# A nanobody against indole-3-glycerol phosphate synthase

The surface covered by this nanobody consisted of two helical stretches and their neighbouring loops, a mixture of hydrophobic, polar and charged side chains. It belonged to indole-3-glycerol phosphate synthase from Flavobacteriales, an enzyme of tryptophan biosynthesis. All structures and binding effects described here were computed and would need confirmation by experiment.

Target sequence: MNILDKIIYEKQKEVSKNRILYPIQKLEKSILFNRKSLSLVRSIEKSCAGIIAEFKRKSPSKGIINDAISMEKVVKDYEEAGASGISILTDYSFFSGKNENLTKTRSIVSIPLLRKDFIIDEYQIIESKSIGSDVILLIAEILSKKKIKDFASLAKSLDLEVIIEIHCEKEIEKLTENSDIIGINNRNLRTFLVDFKNCSKLVSKVPKNYMKIAESGITDVESILHLQKKGFQGFLIGENFMKDKDPGKSCRNMIKALKSHENKNHNEI

Starting nanobody: QVQLVESGGALVQPGGSLRLSCAASGFTGRIGVMRWYRQAPGKEREWVAGMVTGLDVTSYEDSVKGRFTISRDDARNTVYLQMNSLKPEDTAVYYCNVMGNGDYWGQGTQVTVSS

This is the structural model for those sequences.
């Protein structure tokens, strides 16, 4: 059983348990449930670089990345650095995340929050709204076209934006009218191998009207500038920031560098 | 019309305590996300504490953990910041913020910690 299959197996168990502990009726009574969501699309459109900064202590591929620094400090610093949004891991078993981390972050920052998790059940979409998320992730590798359509429709009815993550060309057919952002992942979710050419190959095959973000393996300003020229508007970055003693400073330095390059490009028209 | 009015700012000696209040009016429905910010002279406004009503979730900036407590009186639509063991570094204008169907700010209340 590969790691992705293990993650989905454990997620099914988590959802079954949580449905009993936190029935949908309880989730719908959350004070956050009727909150107007913040738009990640609009936040990226208004930014120079479209950085979605991720808080991630651990991953299956790297083990512990950073378990010492305060989450509150990191997410506050990500907002102050000029991130367009923050990605919060909520998967406990494989990432040491939890739903409370997203809800706490909601009480700290005023920018869009992406719930980074493996959505396999409508319960999780309702749960995402209840804990203060603005954006959900649907992974095309693990969901049928019908599931993506149904889940995206439910998410939109709850005032959530939807990222559909793809890894290969075959998954483009799974895109729906309710796809707000298309995430192209350079990492194979089964092997953890990163192929940076994957983003470059796929981006031209995604219809032009979709906002596109790049995921995984983004470590430097030059890579971002290259991907911007290929049509990417946003960049999800976690490990590169979190491996640093000061993830907020790491994020700030990258955003400053990107702003400097954008000003030079405008002046050289 | 939505209004937030802070009060309770004062001059206090190091080690002292203050309780700030933020009275909210003009909101339809319950207030969900409530925060305190501060702005020291020559610095940018920074987040200090936050809470989500009814979810038993509070959060604090590292330098105030264990000294400051955010709380709420639902009946009065009032948010509090209890500030204990005050330090000169806590000197700032303190602002109440409510995040709901809009982003609302009060006018601020001055806290000065000085011998």
């Amino acid at each position: 059983m590969n790691i992705l299959d293990k993650i989905i197996y454990e997620k099914q168990k988590e959802v079954s348990k949580n449905r009993i502990l936190y029935p949908i009726q309880k989730l719908e009574k959350s004070i956050l449930f009727n909150r107007k969501s913040l738009s990640l699309v609009r936040s990226i459109e208004k930014s120079c670089a479209g950085i979605i900064a991720e808080f991630k202590r651990k991953s299956p591929s790297k083990g512990i990345i950073n378990d010492a620094i305060s989450m509150e400090k990191v997410v506050k610093d990500y907002e102050e650095a000029g991130a367009s949004g923050i990605s919060i891991l909520t998967d406990y078993s494989f990432f040491s995340g939890k739903n409370e981390n997203l809800t706490k972050t909601r009480s700290i920052v005023s920018i869009p929050l992406l719930r980074k998790d493996f959505i396999i059940d409508e319960y999780q979409i309702i749960e995402s709204k209840s804990i203060g998320s603005d954006v959900i992730l649907l992974i095309a590798e693990i969901l049928s076209k019908k599931k993506i359509k149904d889940f995206a429709s439910l998410a939109k009815s709850l005032d959530l934006e939807v990222i559909i993550e793809i890894h290969c060309e075959k998954e483009i057919e799974k895109l729906t009218e309710n796809s707000d952002i298309i995430g192209i992942n350079n990492r194979n979710l089964r092997t953890f191998l990163v192929d940076f050419k994957n983003c470059s190959k796929l981006v031209s095959k995604v219809p032009k009207n979709y906002m596109k973000i790049a995921e995984s393996g983004i470590t430097d300003v030059e890579s971002i500038l290259h991907l911007q020229k290929k049509g990417f508007q946003g960049f999800l970055i976690g490990e590169n920031f979190m491996k640093d003693k000061d993830p907020g400073k790491s994020c700030r330095n990258m955003i400053k560098a990107l702003k400097s390059h954008e000003n030079k490009n405008h002046n050289e028209i | 019309q939505v209004q937030l009015v802070e009060s309770g700012g004062a001059l206090v000696q190091p080690g002292g305590s203050l309780r700030l209040s933020c009275a909210a009016s003009g909101f339809t429905g319950r207030i969900g996300v409530m925060r305190w910010y501060r702005q020291a002279p020559g610095k940018e406004r920074e987040w200090v504490a936050g809470m989500v009503t009814g979810l038993d979730v509070t959060s604090y900036e590292d330098s105030v953990k264990g000294r400051f407590t955010i709380s709420r009186d639902d009946a009065r639509n009032t948010v509090y910041l209890q500030m204990n063991s005050l330090k000169p570094e806590d000197t700032a204008v303190y602002y109440c913020n409510v995040m709901g169907n809009g982003d609302y700010w009060g006018q601020g209340t001055q806290v000065t910690v000085s011998s």

Numbering runs sequentially along each chain and follows no antibody scheme. Replacements always refer to the binder. Each candidate was compared with the parent sequence, the best design up to that point.

## The helix around target Ser107

The first candidate combined R35K and S59R. Against the parent sequence, it likely lost on binding by a wide margin. Like the original arginine, binder Lys35 hydrogen-bonded to target Ser110 and the Val109 backbone, but it lay close to the positively charged Arg106. Binder Ser59 had hydrogen-bonded to target Ser107; Arg59 instead formed a salt bridge with Glu72 while approaching Lys104. The pose shifted, and repulsion at either site may have contributed.

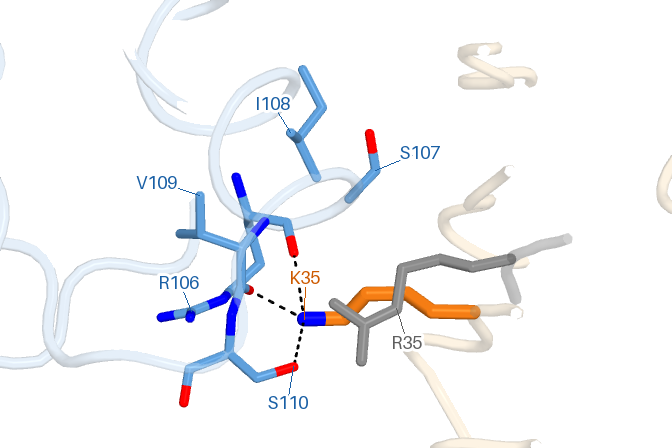
R35K beside target Arg106, Ser107, Val109 and Ser110, with the old side chain gray, the new one orange and target residues blue. Throughout, dashed lines are the polar contacts of just the one model drawn; some don't hold up in repeat predictions, and the text doesn't count them.

Our calculations indicated that G50D strongly disfavored complex formation. Binder Gly50, in CDR2, had only grazed target Ser107, and with aspartate there no reliable pose emerged. A charged side chain probably fitted poorly where there had been no side chain at all.

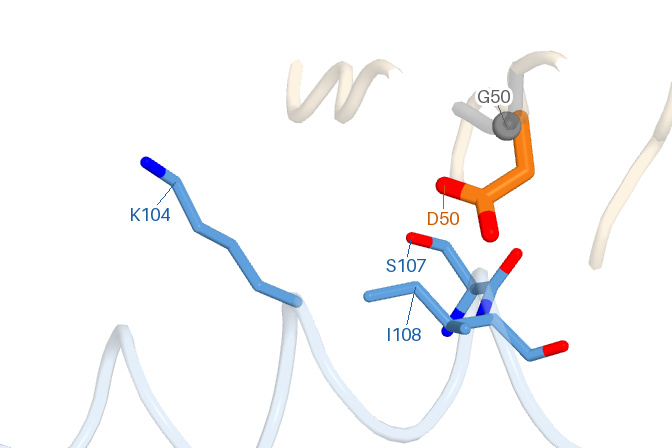
G50D laid onto the parent pose, near target Lys104, Ser107 and Ile108.

With R30W and S59Y, predicted binding fell sharply. Binder Arg30, in CDR1, had rested against target Ile31, while Ser59 had lain on Ile108 and bonded to Ser107. The candidate could not be placed with confidence, so neither aromatic ring could be singled out.

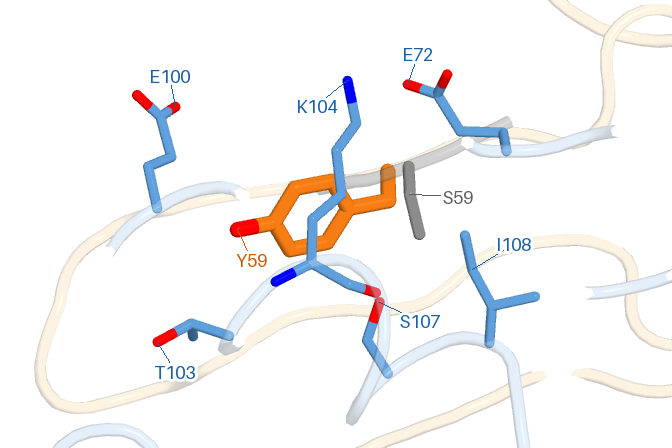
S59Y among target Glu72, Lys104, Ser107 and Ile108.

The next replacements were V52W and S59G, and the modelled hold on the target was much looser. Binder Val52 had packed against target Leu32 and Thr103. Tryptophan may have been too bulky there, and glycine removed the hydroxyl that bonded to Ser107, but no dependable pose was available to test either idea.

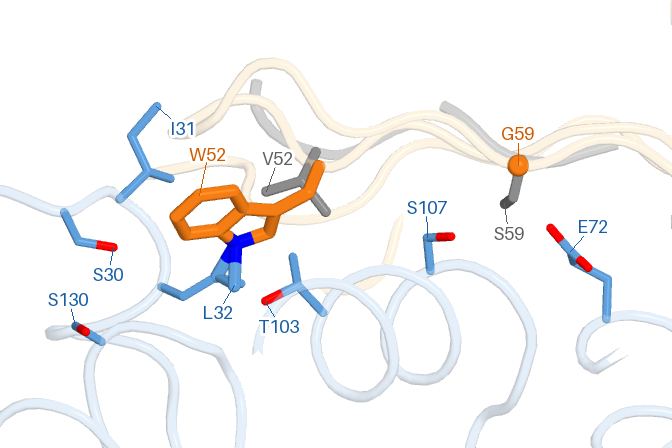
V52W and S59G with target Leu32, Thr103 and Ser107.

Pairing S59Y with G100A likely lost heavily to the parent on binding. Binder Gly100, in CDR3, had made no lasting contact, and the arrangement of the new complex was uncertain. Tyrosine at 59 had now accompanied a large loss twice, which cast suspicion on it without isolating it.

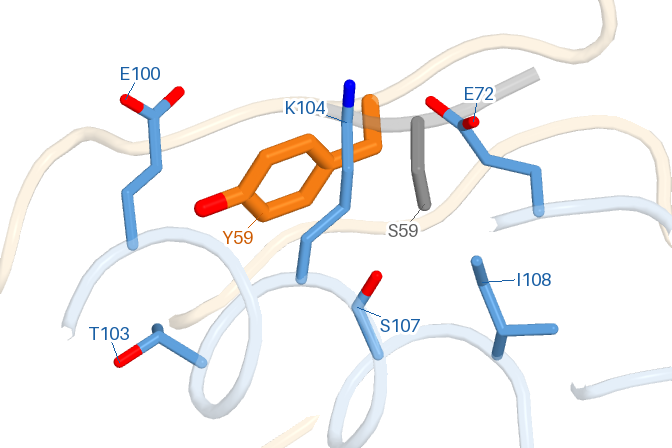
S59Y near target Thr103, Lys104, Ser107 and Ile108.

## CDR2 and the surface near target Thr103

By our calculations, M51N with T53V greatly disfavored the complex. Before and after replacement, binder position 51 only brushed target Ser107, and position 53 only brushed target Ile31. The contacts did not explain the loss.

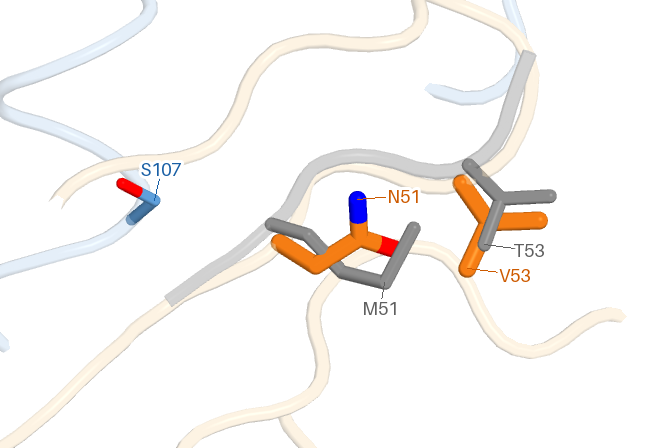
M51N and T53V with target Ser107.

Expected binding dropped steeply with G50S and V57Y. Binder Ser50 gained a hydrogen bond to the backbone of target Ser107, and Tyr57 packed on Glu100 and Thr103, where valine had covered Thr103 and Lys104. However, binder Trp47 and Ser59 lost their hydrogen bonds to Ser107, and binder Arg35 stopped packing on it. One new bond apparently could not repay the disruption of an existing network.

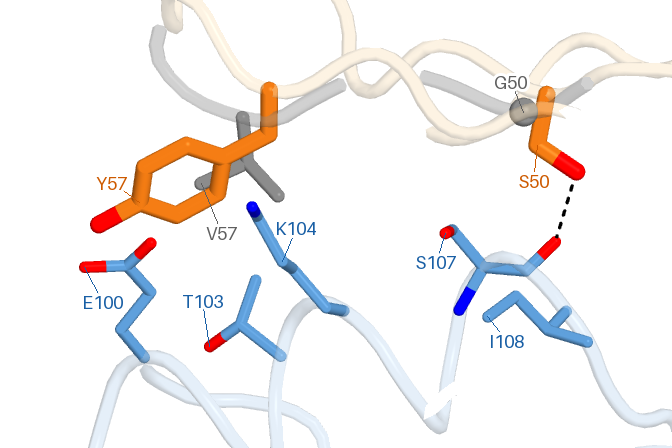
V57Y and G50S with target Glu100, Thr103, Lys104 and Ser107.

The following candidate carried I31V and V52I, and its predicted hold was tighter. Binder residue 31 gave up a marginal contact with target Ile31. Binder Ile52 kept the valine's contacts with target Leu32 and Thr103 and extended to Arg106 and Ser107. Binder Ser59 also gained packing on Lys104, although Trp47 lost its backbone hydrogen bond to Ser107. The extra carbon at 52 plausibly filled spare room, though it was not tested alone. Both replacements entered the parent sequence.

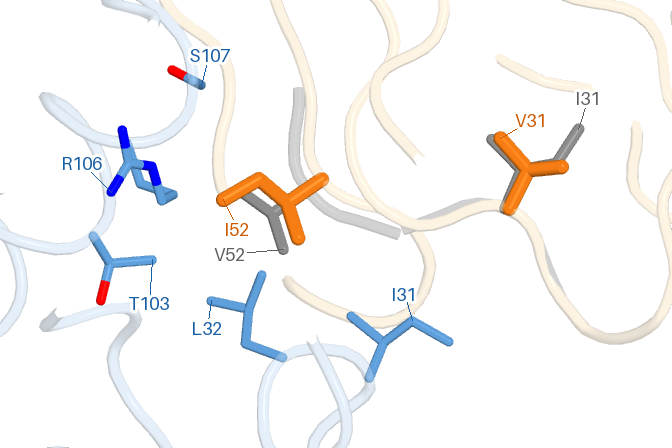
V52I and I31V with target Leu32, Thr103, Arg106 and Ser107.

## The loops flanking the helix

Against this new parent, S59K with M99L likely lost a great deal of binding. Binder Ser59 had engaged target Lys104, Ser107 and Ile108, and Met99 in CDR3 had leaned on Ser110. No convincing pose was found. Lysine would have put a long, positive side chain beside target Lys104, a possible cause.

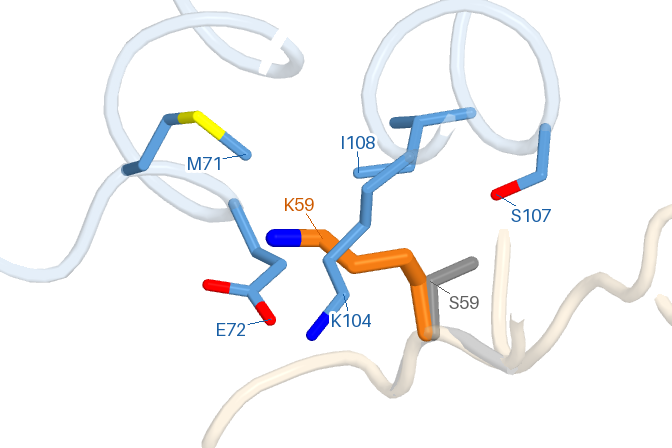
S59K laid onto the parent pose, near target Glu72, Lys104, Ser107 and Ile108.

The calculations showed V33I favoring complex formation. In the parent, binder Val33 of CDR1 had only skimmed target Leu32, Arg106 and Ser107, whereas isoleucine packed against Leu32 and Arg106. As the sole replacement, it earned the credit, probably by closing a small gap while keeping the branched shape of valine. It was carried forward.

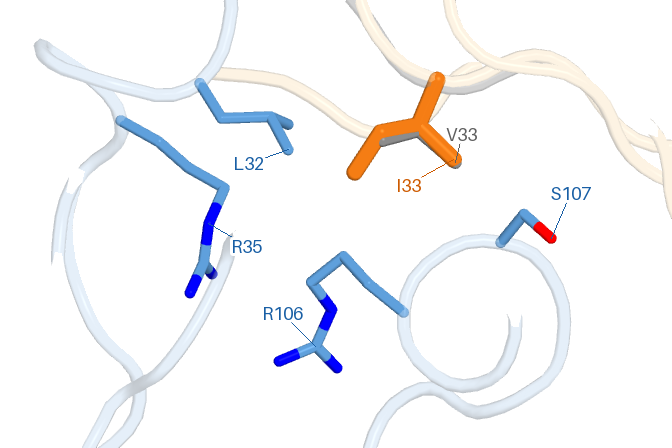
V33I with target Leu32, Arg106 and Ser107.

Computed binding went down with L55I and N101L. Binder position 55 still packed on target Leu32, and position 101 exchanged a faint contact with Lys36 for an equally faint one with Asn34. Binder Val57 lost its packing on Thr103, perhaps because the different branching of Ile55 disturbed CDR2.

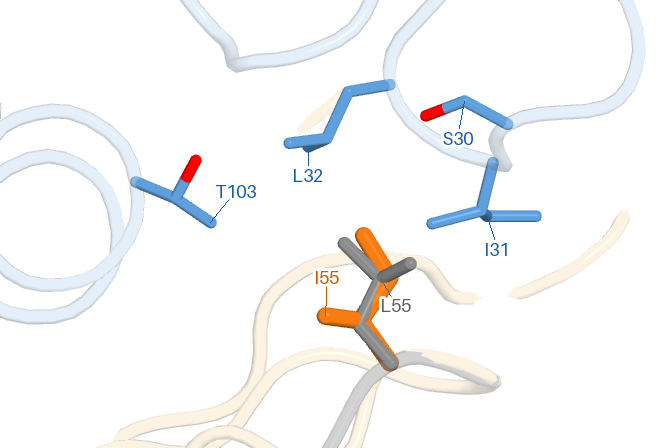
L55I near target Ile31, Leu32 and Thr103.

Next came M99L with G100L, and the modelled hold tightened. Binder Leu99 kept the methionine's contact with target Ser110 but not with Leu38, while Leu100 lightly touched Lys36 and Leu38. Elsewhere, binder Asp103 gained a hydrogen bond to Ser110, and Leu55 reached target Ile31. The benefit may therefore have come from better seating of the loops. Both leucines joined the parent, and their acceptance pointed toward S59K as the cause of the earlier loss involving M99L.

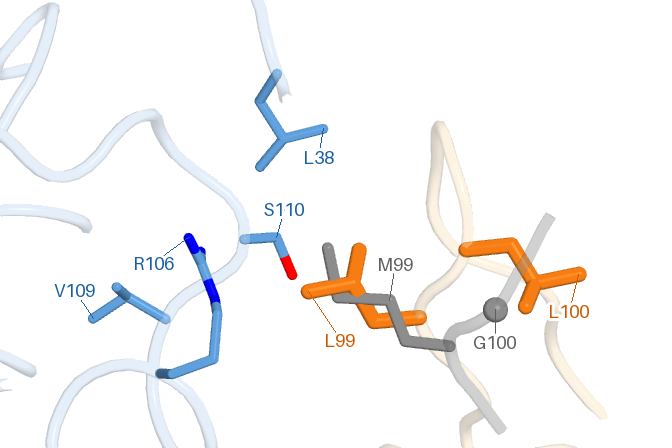
M99L and G100L with target Leu38, Val109 and Ser110.

The candidate bearing R30L and L99F likely lost to its parent on binding. Binder Leu30 scarcely reached target Ile31, on which the longer arginine had packed. Phe99 covered both target Leu38 and Ser110, and binder Glu61 gained a salt bridge with Lys76, but the bond from Asp103 to Ser110 disappeared. The added contacts seemingly did not make up for those lost.

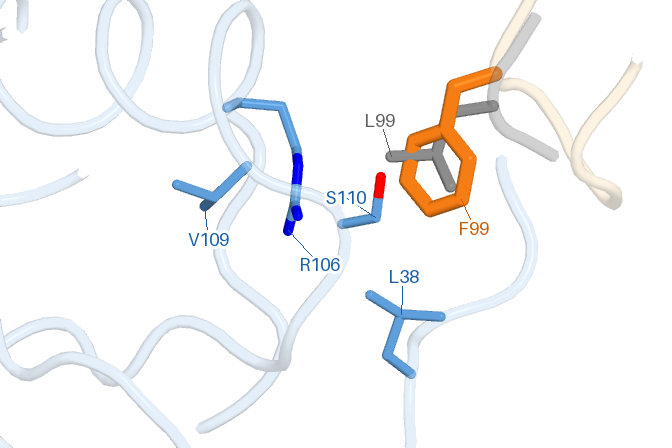
L99F with target Leu38, Val109 and Ser110.

## CDR2 and the edges of the interface

Our calculations found T58E about neutral toward complex formation. Threonine and glutamate alike made only glancing contact with target Lys104. No salt bridge formed, so the added negative charge apparently had little to act on, and the parent was retained.

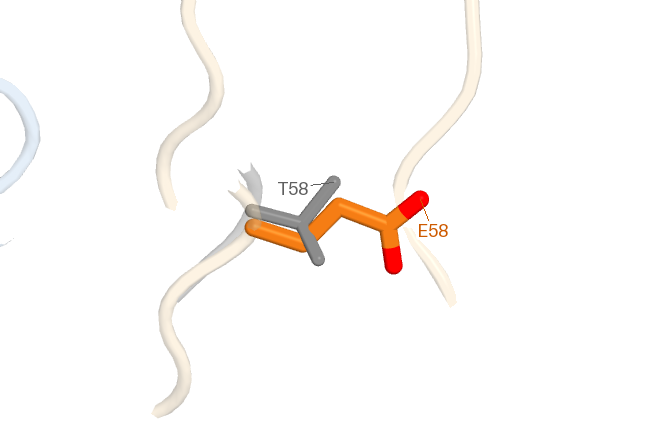
T58E, with no target residue close enough to be drawn.

With L55F and D103S, expected binding declined sharply. Binder Phe55 packed on target Leu32 and Thr103 but abandoned Ile31, and Ser103 lost the aspartate's hydrogen bond to Ser110. New interactions, from binder Glu61 to target Lys76 and from Asn101 to the Lys36 backbone, evidently did not compensate. Either replacement could have been responsible.

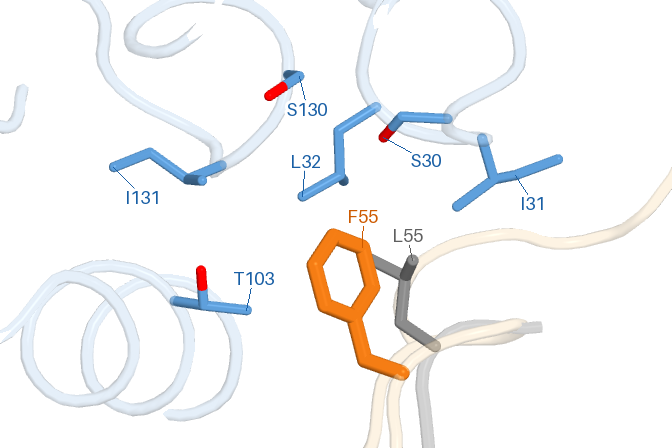
L55F with target Ile31, Leu32 and Thr103.

When R30K was combined with S59R, the predicted hold was far looser. Binder Arg30 had packed on target Ile31, and Ser59 had bonded to Ser107 while touching Lys104 and Ile108. The candidate yielded no trustworthy pose. Lysine preserved the charge at 30, so the bulk and charge added at 59 seemed the likelier cause.

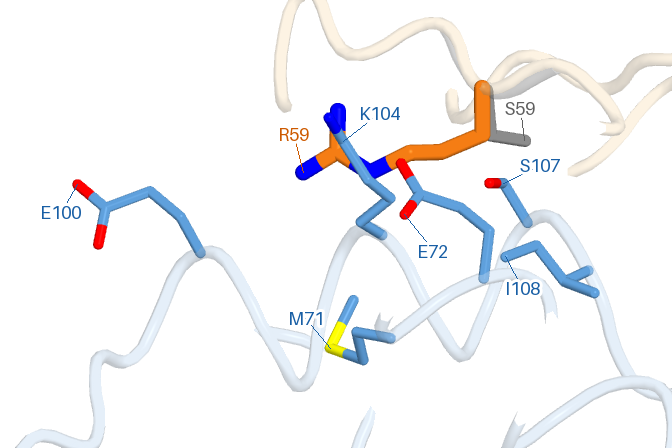
S59R laid onto the parent pose, near target Glu72, Lys104, Ser107 and Ile108.

## The interface as a whole

The best design carried I31V, V33I, V52I, M99L and G100L. It was predicted to bind far better than the starting nanobody, with a confidently modelled interface.

Its sequence: QVQLVESGGALVQPGGSLRLSCAASGFTGRVGIMRWYRQAPGKEREWVAGMITGLDVTSYEDSVKGRFTISRDDARNTVYLQMNSLKPEDTAVYYCNVLLNGDYWGQGTQVTVSS

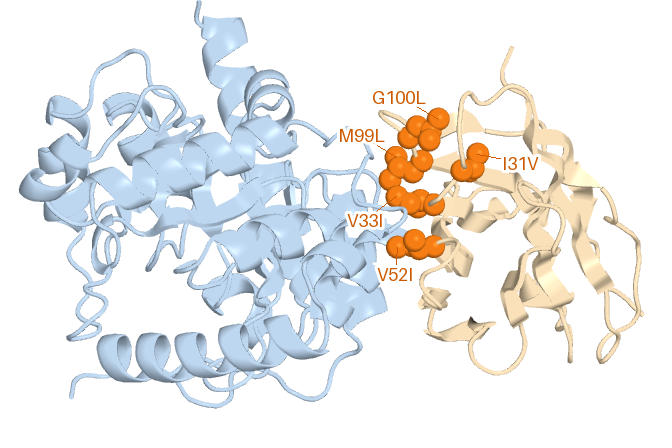
The final complex, with the target pale blue, the binder pale orange and side chains differing from the start shown as orange spheres.

The predictions favored a polar core bordered by closely fitted aliphatic side chains. In the core, binder Arg35 hydrogen-bonded to target Ser110 and the backbone of Ile108 and Val109, Ser59 to Ser107, and Asp103 to Ser110. Around it, isoleucines at binder positions 33 and 52 covered target Leu32 and Arg106. Binder Arg30 and Leu55 lay on target Ile31, Val57 on Thr103, and Leu99 on Ser110, with Leu100 beside it in CDR3.

The framework supplied contacts that no candidate tested directly. Binder Trp47 packed on target Glu72, Lys76 and Ile108, Glu46 and Lys65 formed salt bridges with Lys76 and Glu72 respectively, and Asp62 bonded to Ser70.

The predictions argued for keeping glycine at binder position 50 and serine at 59, and against new positive charge near target Lys104. Every candidate that introduced an aromatic ring also fared worse. Because most replacements came in pairs, these warnings remained inferences. The clearest predicted gain from a single replacement came from adding one carbon to a side chain that already almost fitted.